# Side-chain substitutions in a minibinder for a CBS domain-containing protein

The target, a CBS domain-containing protein from a Chloroflexota bacterium: MPLLVRDVMTIGVPVCRDSETCGEVLARLQSEGARGEVVVALDEDGMACGWMSRERIAEADSTRAIGEMMEEDIPTVSPSIPAEAAAQLMRDRGVDHLFLMHDWPGEPRPSAVISLKDIEKRLEGSHADHS

The starting binder, 77 residues long: SSLLERRFEEHLIDIAGVALDIIEEAPPEEVEEVAEEYKRKLREAFEEALKKIEVSGRQKSLYRRLIKILEEAARRR

A model of the two together, with the target as the first chain:
């Protein structure tokens, strides 16, 4: 049985307003544990409008708004496909994270995220010691 | 306190949303297993919250409603 996206993903994604500064958001992400590796930004209407990794937030000028620095395309994935297929999709698109976006009554919201790093780590643990 | 309470409710909603997405896409023969798995995740989150916060009646009601939503989604498939 292949490893699926849902076996590797992290349930839950912190959100912020696109007008918050990178410094403000970084402080909040430090309290989020495993969920704090990325953030999804919401616009004034509460709609997801972009995302940014904790690494990029930490490198950014702390006074810059998330909306100035974020990735505006939020790439998505089905939780039911093989993790290796999701990794290939990420490589083909030049992205290192994919999101699950759920249409909870009303508005789409980010419910989970999967990273290329986490997939590769799971696959490396399976192969590396026996080559 | 209030931050932990908001995170608890959001986490329950995230678990349920993921479950509904999986159930929608899963083959009919896998649906009940997925629903049971995610009901267990909801239960575990609820039990963990009881160790850390005073869970309100509204929050208990949310938990029960999410369990029911998953049961209904599985039945409709």
């Amino acid at each position: 049985m292949p490893l699926l996206v849902r076996d590797v993903m992290t349930i839950g994604v912190p959100v912020c307003r696109d007008s918050e500064t990178c410094g403000e958001v970084l402080a909040r992400l430090q309290s989020e544990g495993a969920r704090g590796e990325v953030v999804v930004a919401l616009d004034e209407d509460g709609m997801a409008c972009g995302w940014m990794s904790r690494e990029r937030i930490a490198e950014a000028d702390s006074t810059r708004a998330i909306g100035e620095m974020m990735e505006e395309d939020i790439p998505t994935v089905s939780p039911s496909i093989p993790a290796e297929a999701a990794a290939q999709l990420m490589r083909d698109r030049g992205v290192d994270h994919l999101f699950l976006m759920h249409d909870w009554p009303g508005e789409p919201r980010p419910s989970a995220v999967i990273s290329l790093k986490d997939i590769e780590k799971r696959l490396e643990g399976s192969h590396a010691d026996h080559s | 306190s209030s931050l932990l309470e908001r995170r608890f409710e959001e986490h329950l909603i995230d678990i349920a949303g993921v479950a509904l997405d999986i159930i929608e896409e899963a083959p009919p023969e896998e649906v009940e297993e997925v629903a049971e798995e995610y009901k267990r995740k909801l239960r575990e989150a609820f039990e963990e919250a009881l160790k850390k916060i005073e869970v309100s009646g509204r929050q208990k009601s949310l938990y029960r409603r999410l369990i029911k939503i998953l049961e209904e989604a599985a039945r409709r498939r």

The binder's first helix lay across a target surface running from Glu32, past Ile11, Gly12 and Ser111, to His102 and Trp104, with Arg6, Ser78 and Pro79 near the helix's far end. Binder Leu66, on the third helix, also reached target Trp104. All structures and binding changes here were computational predictions rather than observations. Each variant was built on and compared with the baseline, the best design up to that point.

## Glutamate 10 to lysine, glutamate 25 to histidine

Binder Glu10 grazed target Arg109, and binder Glu25 hydrogen-bonded to target Ser78. The variant performed on a par with the baseline in silico and was not kept. Lys10 hydrogen-bonded to the backbone of target Val13 and Pro110 and packed against target Val15. However, His25 made no lasting contact, and binder Asp14 and Asp21 lost polar links, so gains and losses may have cancelled.

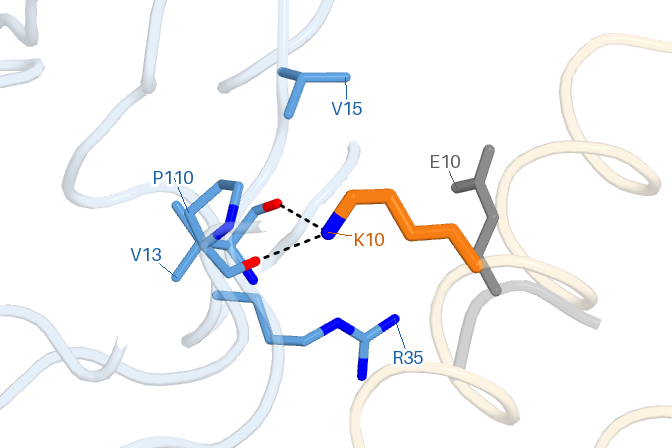
Glutamate 10 to lysine, with the old side chain gray, the new one orange, and target Val13, Val15, Arg35 and Pro110 blue. Only one of the repeated predictions is pictured each time, with dashes for its possible hydrogen bonds; some don't hold up in repeat predictions, and the text doesn't count them.

## Glutamate 10 to aspartate, isoleucine 22 to phenylalanine

Binder Glu10 lay at the edge of target Arg109, while binder Ile22 rested on target Arg6 and Pro79. This variant was a far poorer predicted binder and could not be placed reliably on the target. An aromatic ring may have been too bulky at position 22, although the two substitutions were not separated.

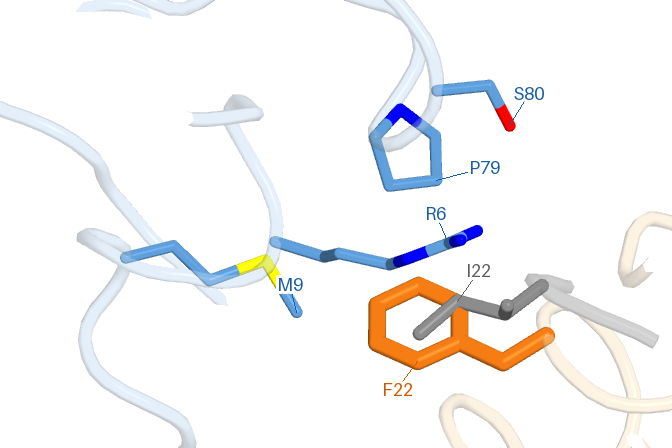
Isoleucine 22 to phenylalanine, with target Arg6, Met9, Pro79 and Ser80.

## Arginine 7 to glutamate, arginine 43 to glutamate

Binder Arg7 packed against target Glu32, and binder Arg43, on the second helix, had no persistent target contact. The pair outperformed the baseline in silico and was carried forward. The contacts did not explain this: Glu7 sat near the like charge of target Glu32, and Glu43 stayed off the interface.

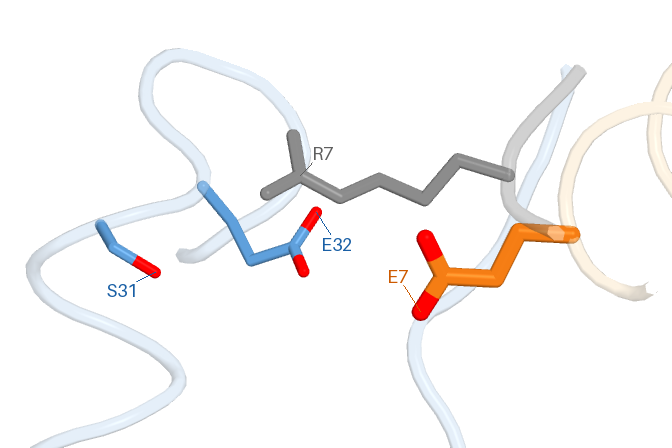
Arginine 7 to glutamate, beside target Ser31 and Glu32.

## Leucine 20 to alanine

Binder Leu20 packed against target Trp104. With alanine there, the design was a poorer predicted binder. Ala20 no longer held any target contact, suggesting that leucine's nonpolar reach to the indole ring mattered.

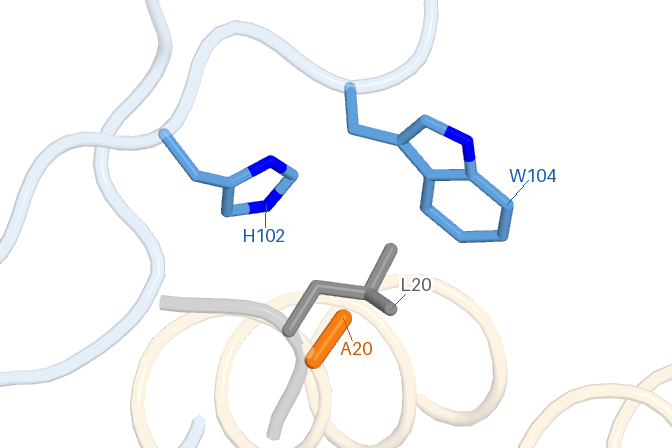
Leucine 20 to alanine, with target His102 and Trp104.

## Isoleucine 13 to leucine, valine 18 to alanine

Binder Ile13 lay against target Trp104, and binder Val18 against target Leu100. This combination was a better predicted binder and became the baseline. Leu13 kept the tryptophan contact, while Ala18 only brushed target Met9 and Ser111. Binder Leu20 gained packing on target His102, and binder Glu30 formed a salt bridge with target Arg6. A smaller residue 18 may have let the helix settle, but neither substitution was tested alone.

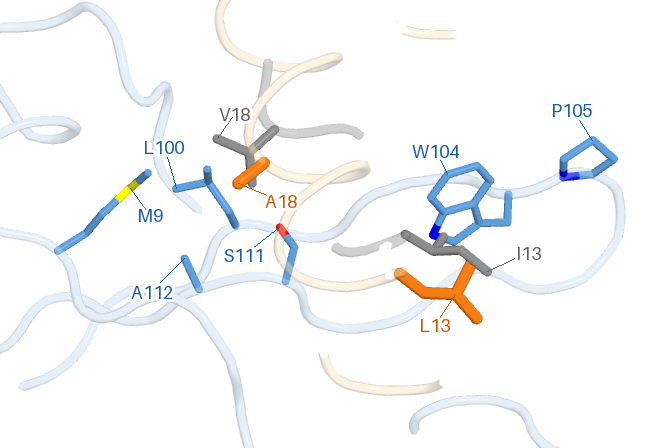
Valine 18 to alanine and isoleucine 13 to leucine, with target Met9, Leu100, Trp104 and Ser111.

## Aspartate 14 to alanine

Binder Asp14 packed against target Gly12 and Ser111. Alanine outperformed it in silico and was retained. Ala14 kept only the contact with target Ser111. Burying a carboxylate costs favorable interactions with water, so a small, uncharged, helix-favoring residue probably suited this close approach.

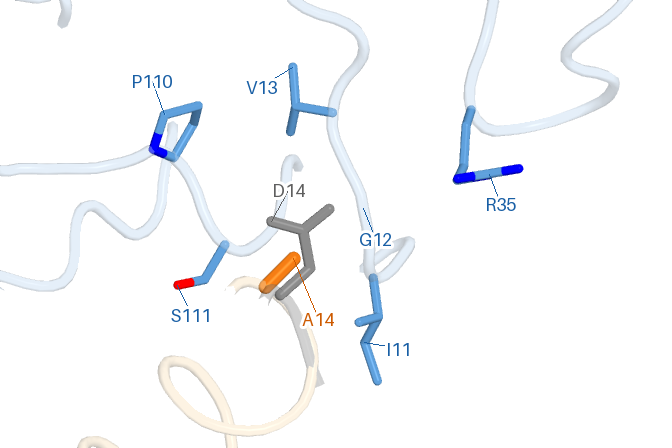
Aspartate 14 to alanine, near target Ile11, Gly12 and Ser111.

## Glutamate 10 to threonine, leucine 13 to arginine

In this baseline, binder Glu10 formed a salt bridge with target Arg109, and binder Leu13 packed on target Trp104. Predicted binding was essentially unchanged, and the baseline stood. Thr10 gave up the salt bridge and just reached target Val13, while Arg13 still lay against target Trp104. Arginine's long side chain can cover an aromatic face, which may explain the tolerance.

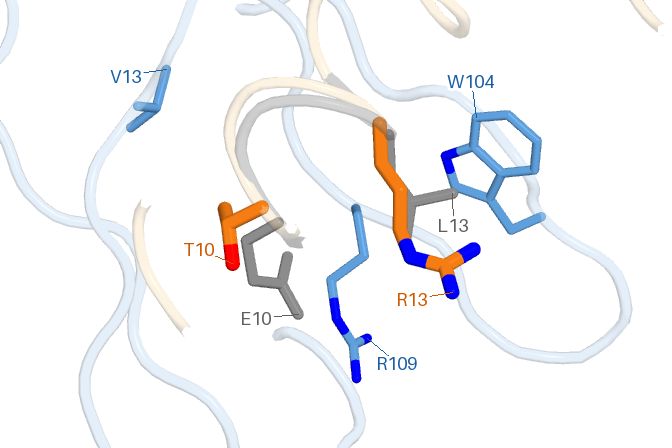
Leucine 13 to arginine and glutamate 10 to threonine, with target Val13, Trp104 and Arg109.

## Alanine 14 to methionine, alanine 26 to valine

Binder Ala14 sat against target Ser111, and binder Ala26, in a loop, grazed target Arg6. The variant underperformed in silico. Met14 spread over target Gly12, Val13, Pro110 and Ser111, while Val26 remained peripheral. The added contact may have amounted to crowding, though valine could have shared the cost.

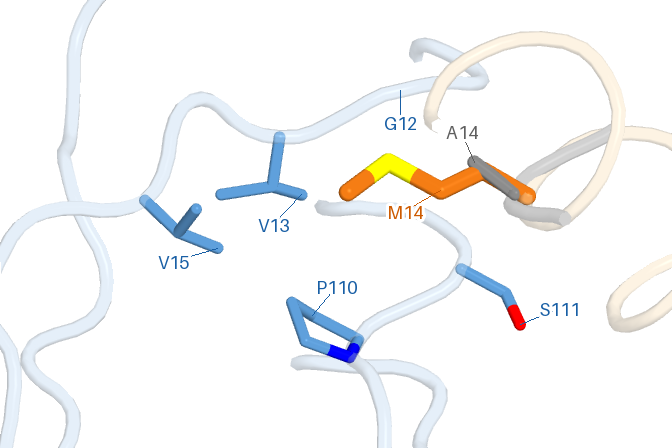
Alanine 14 to methionine, among target Gly12, Val13, Pro110 and Ser111.

## Alanine 16 to isoleucine, glutamate 25 to tyrosine

Binder Ala16 packed on target Trp104, and binder Glu25 hydrogen-bonded to target Ser78. The result was a poorer predicted binder. Tyr25 lost that bond and only skimmed target Ser80. Ile16 still met target Trp104, but binder Leu20 and Leu66 no longer did, so the branched side chain may have displaced them.

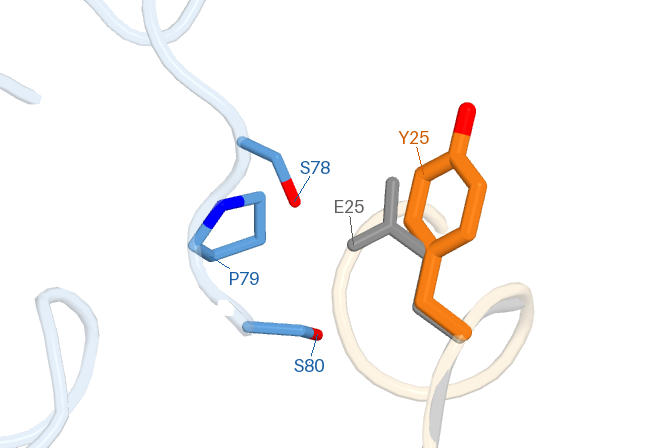
Glutamate 25 to tyrosine, with target Ser78, Pro79 and Ser80.

## Leucine 3 to glutamate, histidine 11 to methionine

Binder Leu3 had no stable target contact, while binder His11 packed on target Ile11 and Arg35 and hydrogen-bonded to that arginine. The variant outperformed the baseline in silico and replaced it. Met11 packed against target Gly12 and Arg35, and Glu3 lightly touched target Arg28. A flexible nonpolar side chain and an acid near an arginine were both plausible contributors.

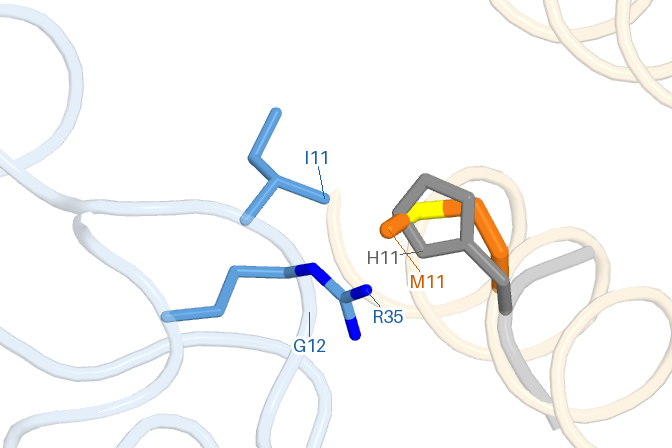
Histidine 11 to methionine, with target Ile11, Gly12 and Arg35.

## Alanine 18 to histidine

Binder Ala18 made only light contact with target Met9 and Ser111. Histidine gave a far poorer predicted binder. Its ring packed against target Met9, Leu100, Met101, His102 and Ala112 and hydrogen-bonded to target Ser111. Yet binder Met11, Ala14 and Ala16 each lost packing, and binder Asp21 came near the like charge of target Asp103. The ring probably wedged the helix out of position.

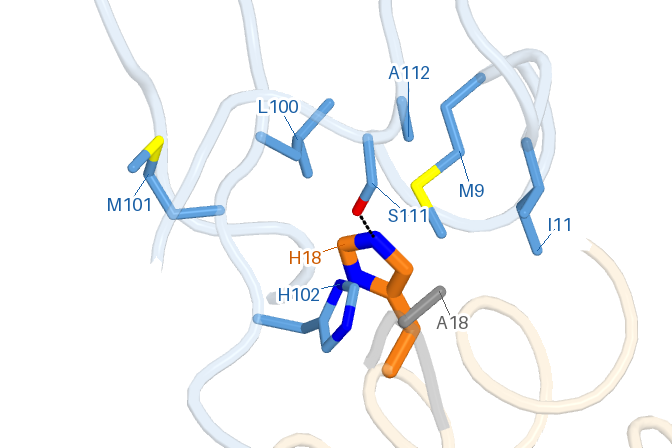
Alanine 18 to histidine, among target Met9, Leu100, Met101, His102 and Ser111.

## Alanine 16 to phenylalanine, isoleucine 22 to asparagine

Binder Ala16 contacted target Trp104, and binder Ile22 contacted target Arg6 and Pro79. Together the substitutions underperformed by a wide margin in silico, leaving no trustworthy binding arrangement. Either crowding beside the tryptophan or loss of nonpolar packing at position 22 could have been responsible.

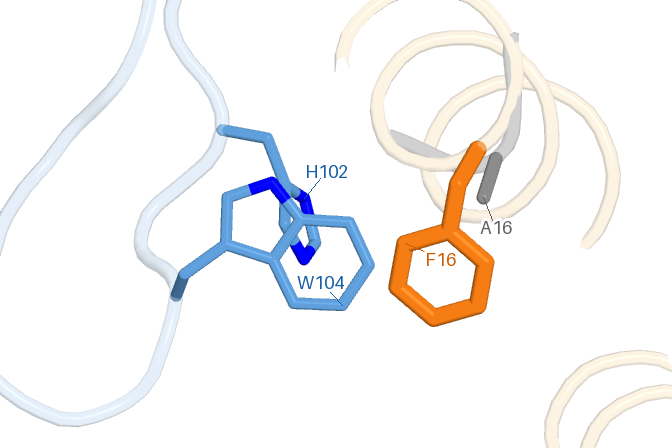
Alanine 16 to phenylalanine, overlaid on the earlier design's pose beside target His102 and Trp104.

## Alanine 14 to isoleucine, isoleucine 15 to phenylalanine

Binder Ala14 packed on target Ser111, and binder Ile15 brushed target Ile11. The variant was a much poorer predicted binder, and its placement was uncertain. Enlarging these neighbors may have prevented the helix from lying close, consistent with the earlier Met14 variant.

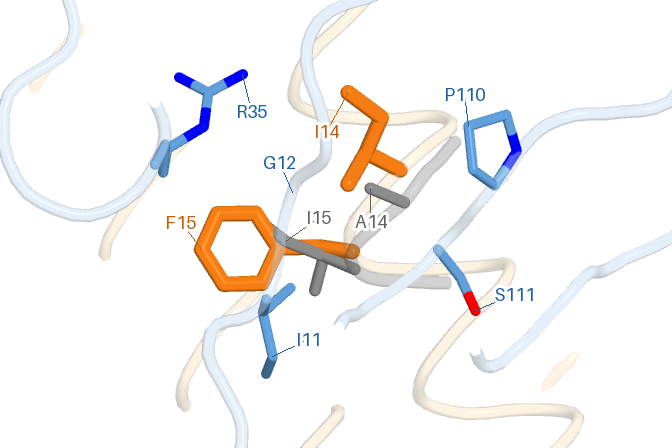
Alanine 14 to isoleucine and isoleucine 15 to phenylalanine, with target Ile11, Gly12 and Ser111.

## Leucine 20 to aspartate

Binder Leu20 spanned target His102 and Trp104. Aspartate underperformed it in silico. Asp20 touched only the histidine, and binder Leu66 also lost the tryptophan. A short, charged side chain was probably poor cover for these rings.

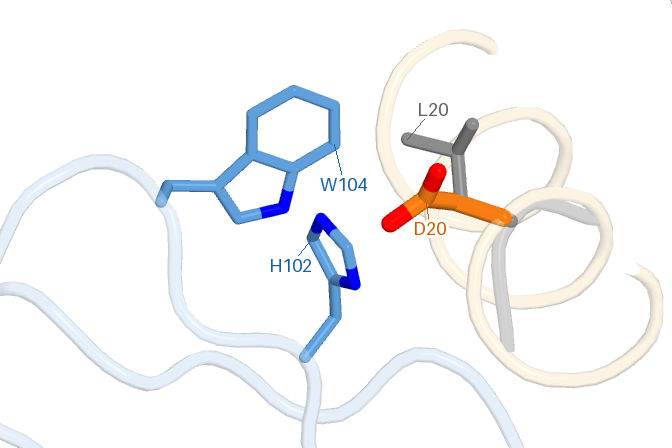
Leucine 20 to aspartate, beside target His102 and Trp104.

## Alanine 18 to threonine, leucine 20 to arginine

Binder Ala18 grazed target Met9 and Ser111, while binder Leu20 packed on target His102 and Trp104. This pair underperformed heavily in silico. Thr18 hydrogen-bonded to target Ser111, and Arg20 formed a salt bridge with target Asp103 while still touching the tryptophan. Binder Asp21, however, lost target His102, and binder Leu13 lost target Trp104. The new polar links apparently did not repay the disturbed fit.

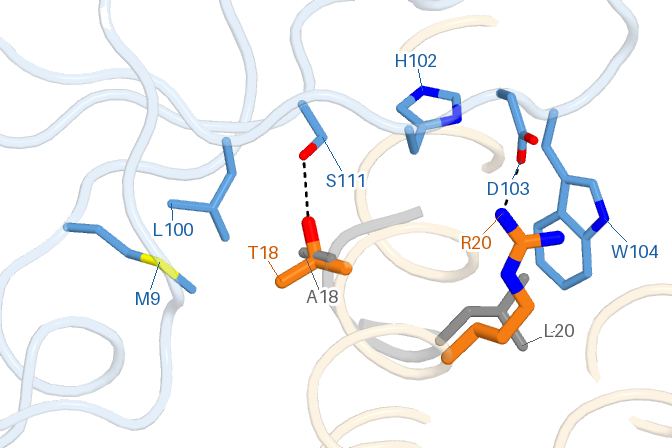
Leucine 20 to arginine and alanine 18 to threonine, with target His102, Asp103, Trp104 and Ser111.

## Glycine 17 to asparagine

Binder Gly17 lay just within reach of target His102, Trp104 and Ser111. The asparagine variant was a poorer predicted binder. Asn17 hydrogen-bonded to target His102 and the backbone of target Trp104, but binder Leu13 and Ala16 lost the tryptophan, and binder Leu20 lost the histidine. There seemed to be little room for a side chain here.

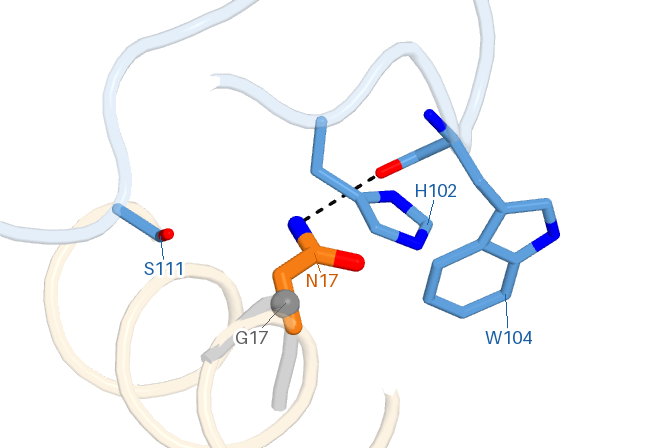
Glycine 17 to asparagine, with target His102, Trp104 and Ser111.

## Glutamate 3 to lysine, leucine 20 to phenylalanine

Binder Glu3 skimmed target Arg28, and binder Leu20 rested on target His102 and Trp104. The variant underperformed the baseline in silico. Both new residues kept those contacts, but binder Leu66 lost target Trp104. The larger ring may have displaced it, or Lys3 may have been repelled by the arginine.

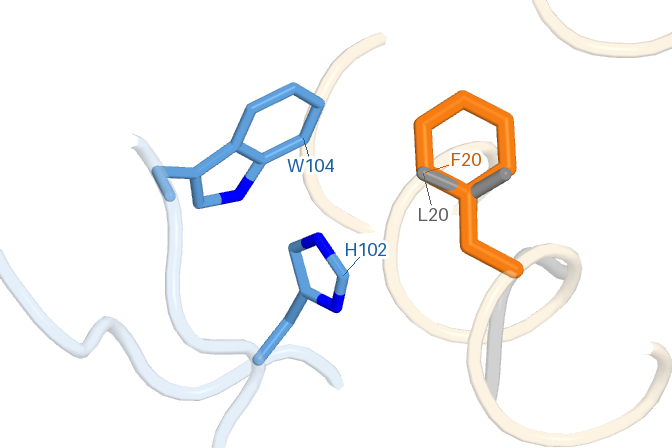
Leucine 20 to phenylalanine, against target His102 and Trp104.

## Glycine 17 to glutamate, alanine 26 to leucine

Binder Gly17 lightly touched target His102, Trp104 and Ser111, and binder Ala26 brushed target Arg6. The design became a far poorer predicted binder. Glu17 packed against both rings, and Leu26 stayed marginal. Binder Ala16 lost target Trp104, and binder Glu30 lost its salt bridge with target Arg6. Crowding at position 17 was again plausible, though not isolated here.

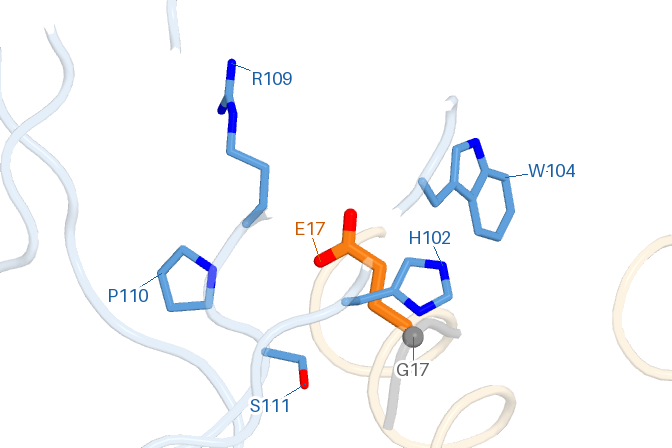
Glycine 17 to glutamate, with target His102, Trp104, Arg109 and Ser111.

## Isoleucine 22 to lysine

Binder Ile22 packed against target Arg6 and Pro79. Lysine underperformed it severely in silico, with no dependable placement on the target. It likely sacrificed compact nonpolar packing while bringing positive charge toward the arginine. Every replacement at this position had left the pose uncertain, and this one did so alone.

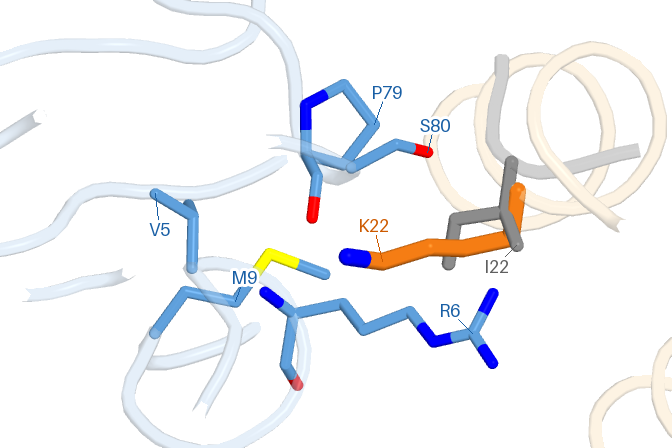
Isoleucine 22 to lysine, overlaid on the earlier design's pose near target Arg6, Met9 and Pro79.

## The best design and what the target favored

The best design overall: SSELEREFEEMLLAIAGAALDIIEEAPPEEVEEVAEEYKRKLEEAFEEALKKIEVSGRQKSLYRRLIKILEEAARRR

It carried Glu3, Glu7, Met11, Leu13, Ala14, Ala18 and Glu43. It was a far better predicted binder than the starting design, with a confidently modelled interface.

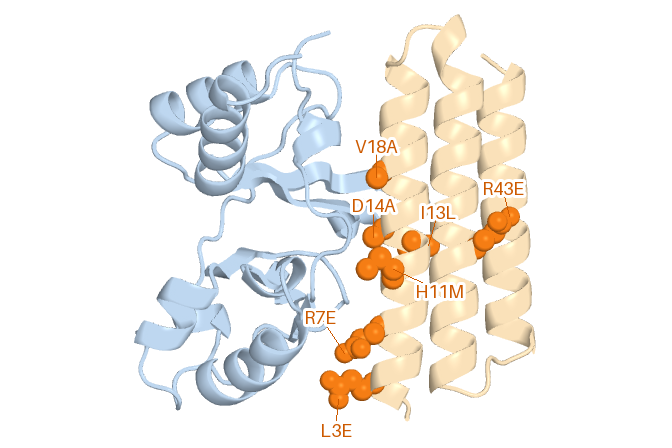
The whole final complex, with the target pale blue, the binder pale orange and side chains differing from the start as orange spheres.

The predictions favored a helix lying close to the target, with small residues at binder Ala14, Gly17 and Ala18, facing the region around target Ser111. Around that center they favored moderate nonpolar packing: binder Leu13, Ala16, Leu20 and Leu66 on target Trp104, binder Ile22 on target Arg6 and Pro79, and binder Met11 on target Gly12 and Arg35. Binder Tyr38 and Lys41 covered target Ile11.

The best design also held polar links from binder Asp21 to target His102, binder Glu25 to target Ser78 and Ser80, and binder Glu30 to target Arg6, although none was tested in isolation. Binder positions 10 and 13 appeared comparatively tolerant.

The predictions disfavored replacing binder Leu20 or Ile22 and enlarging binder positions 14, 16, 17 or 18, with the evidence at 14 and 16 coming from paired substitutions. New hydrogen bonds or salt bridges in the center did not improve predicted binding when they came at the expense of neighboring packing.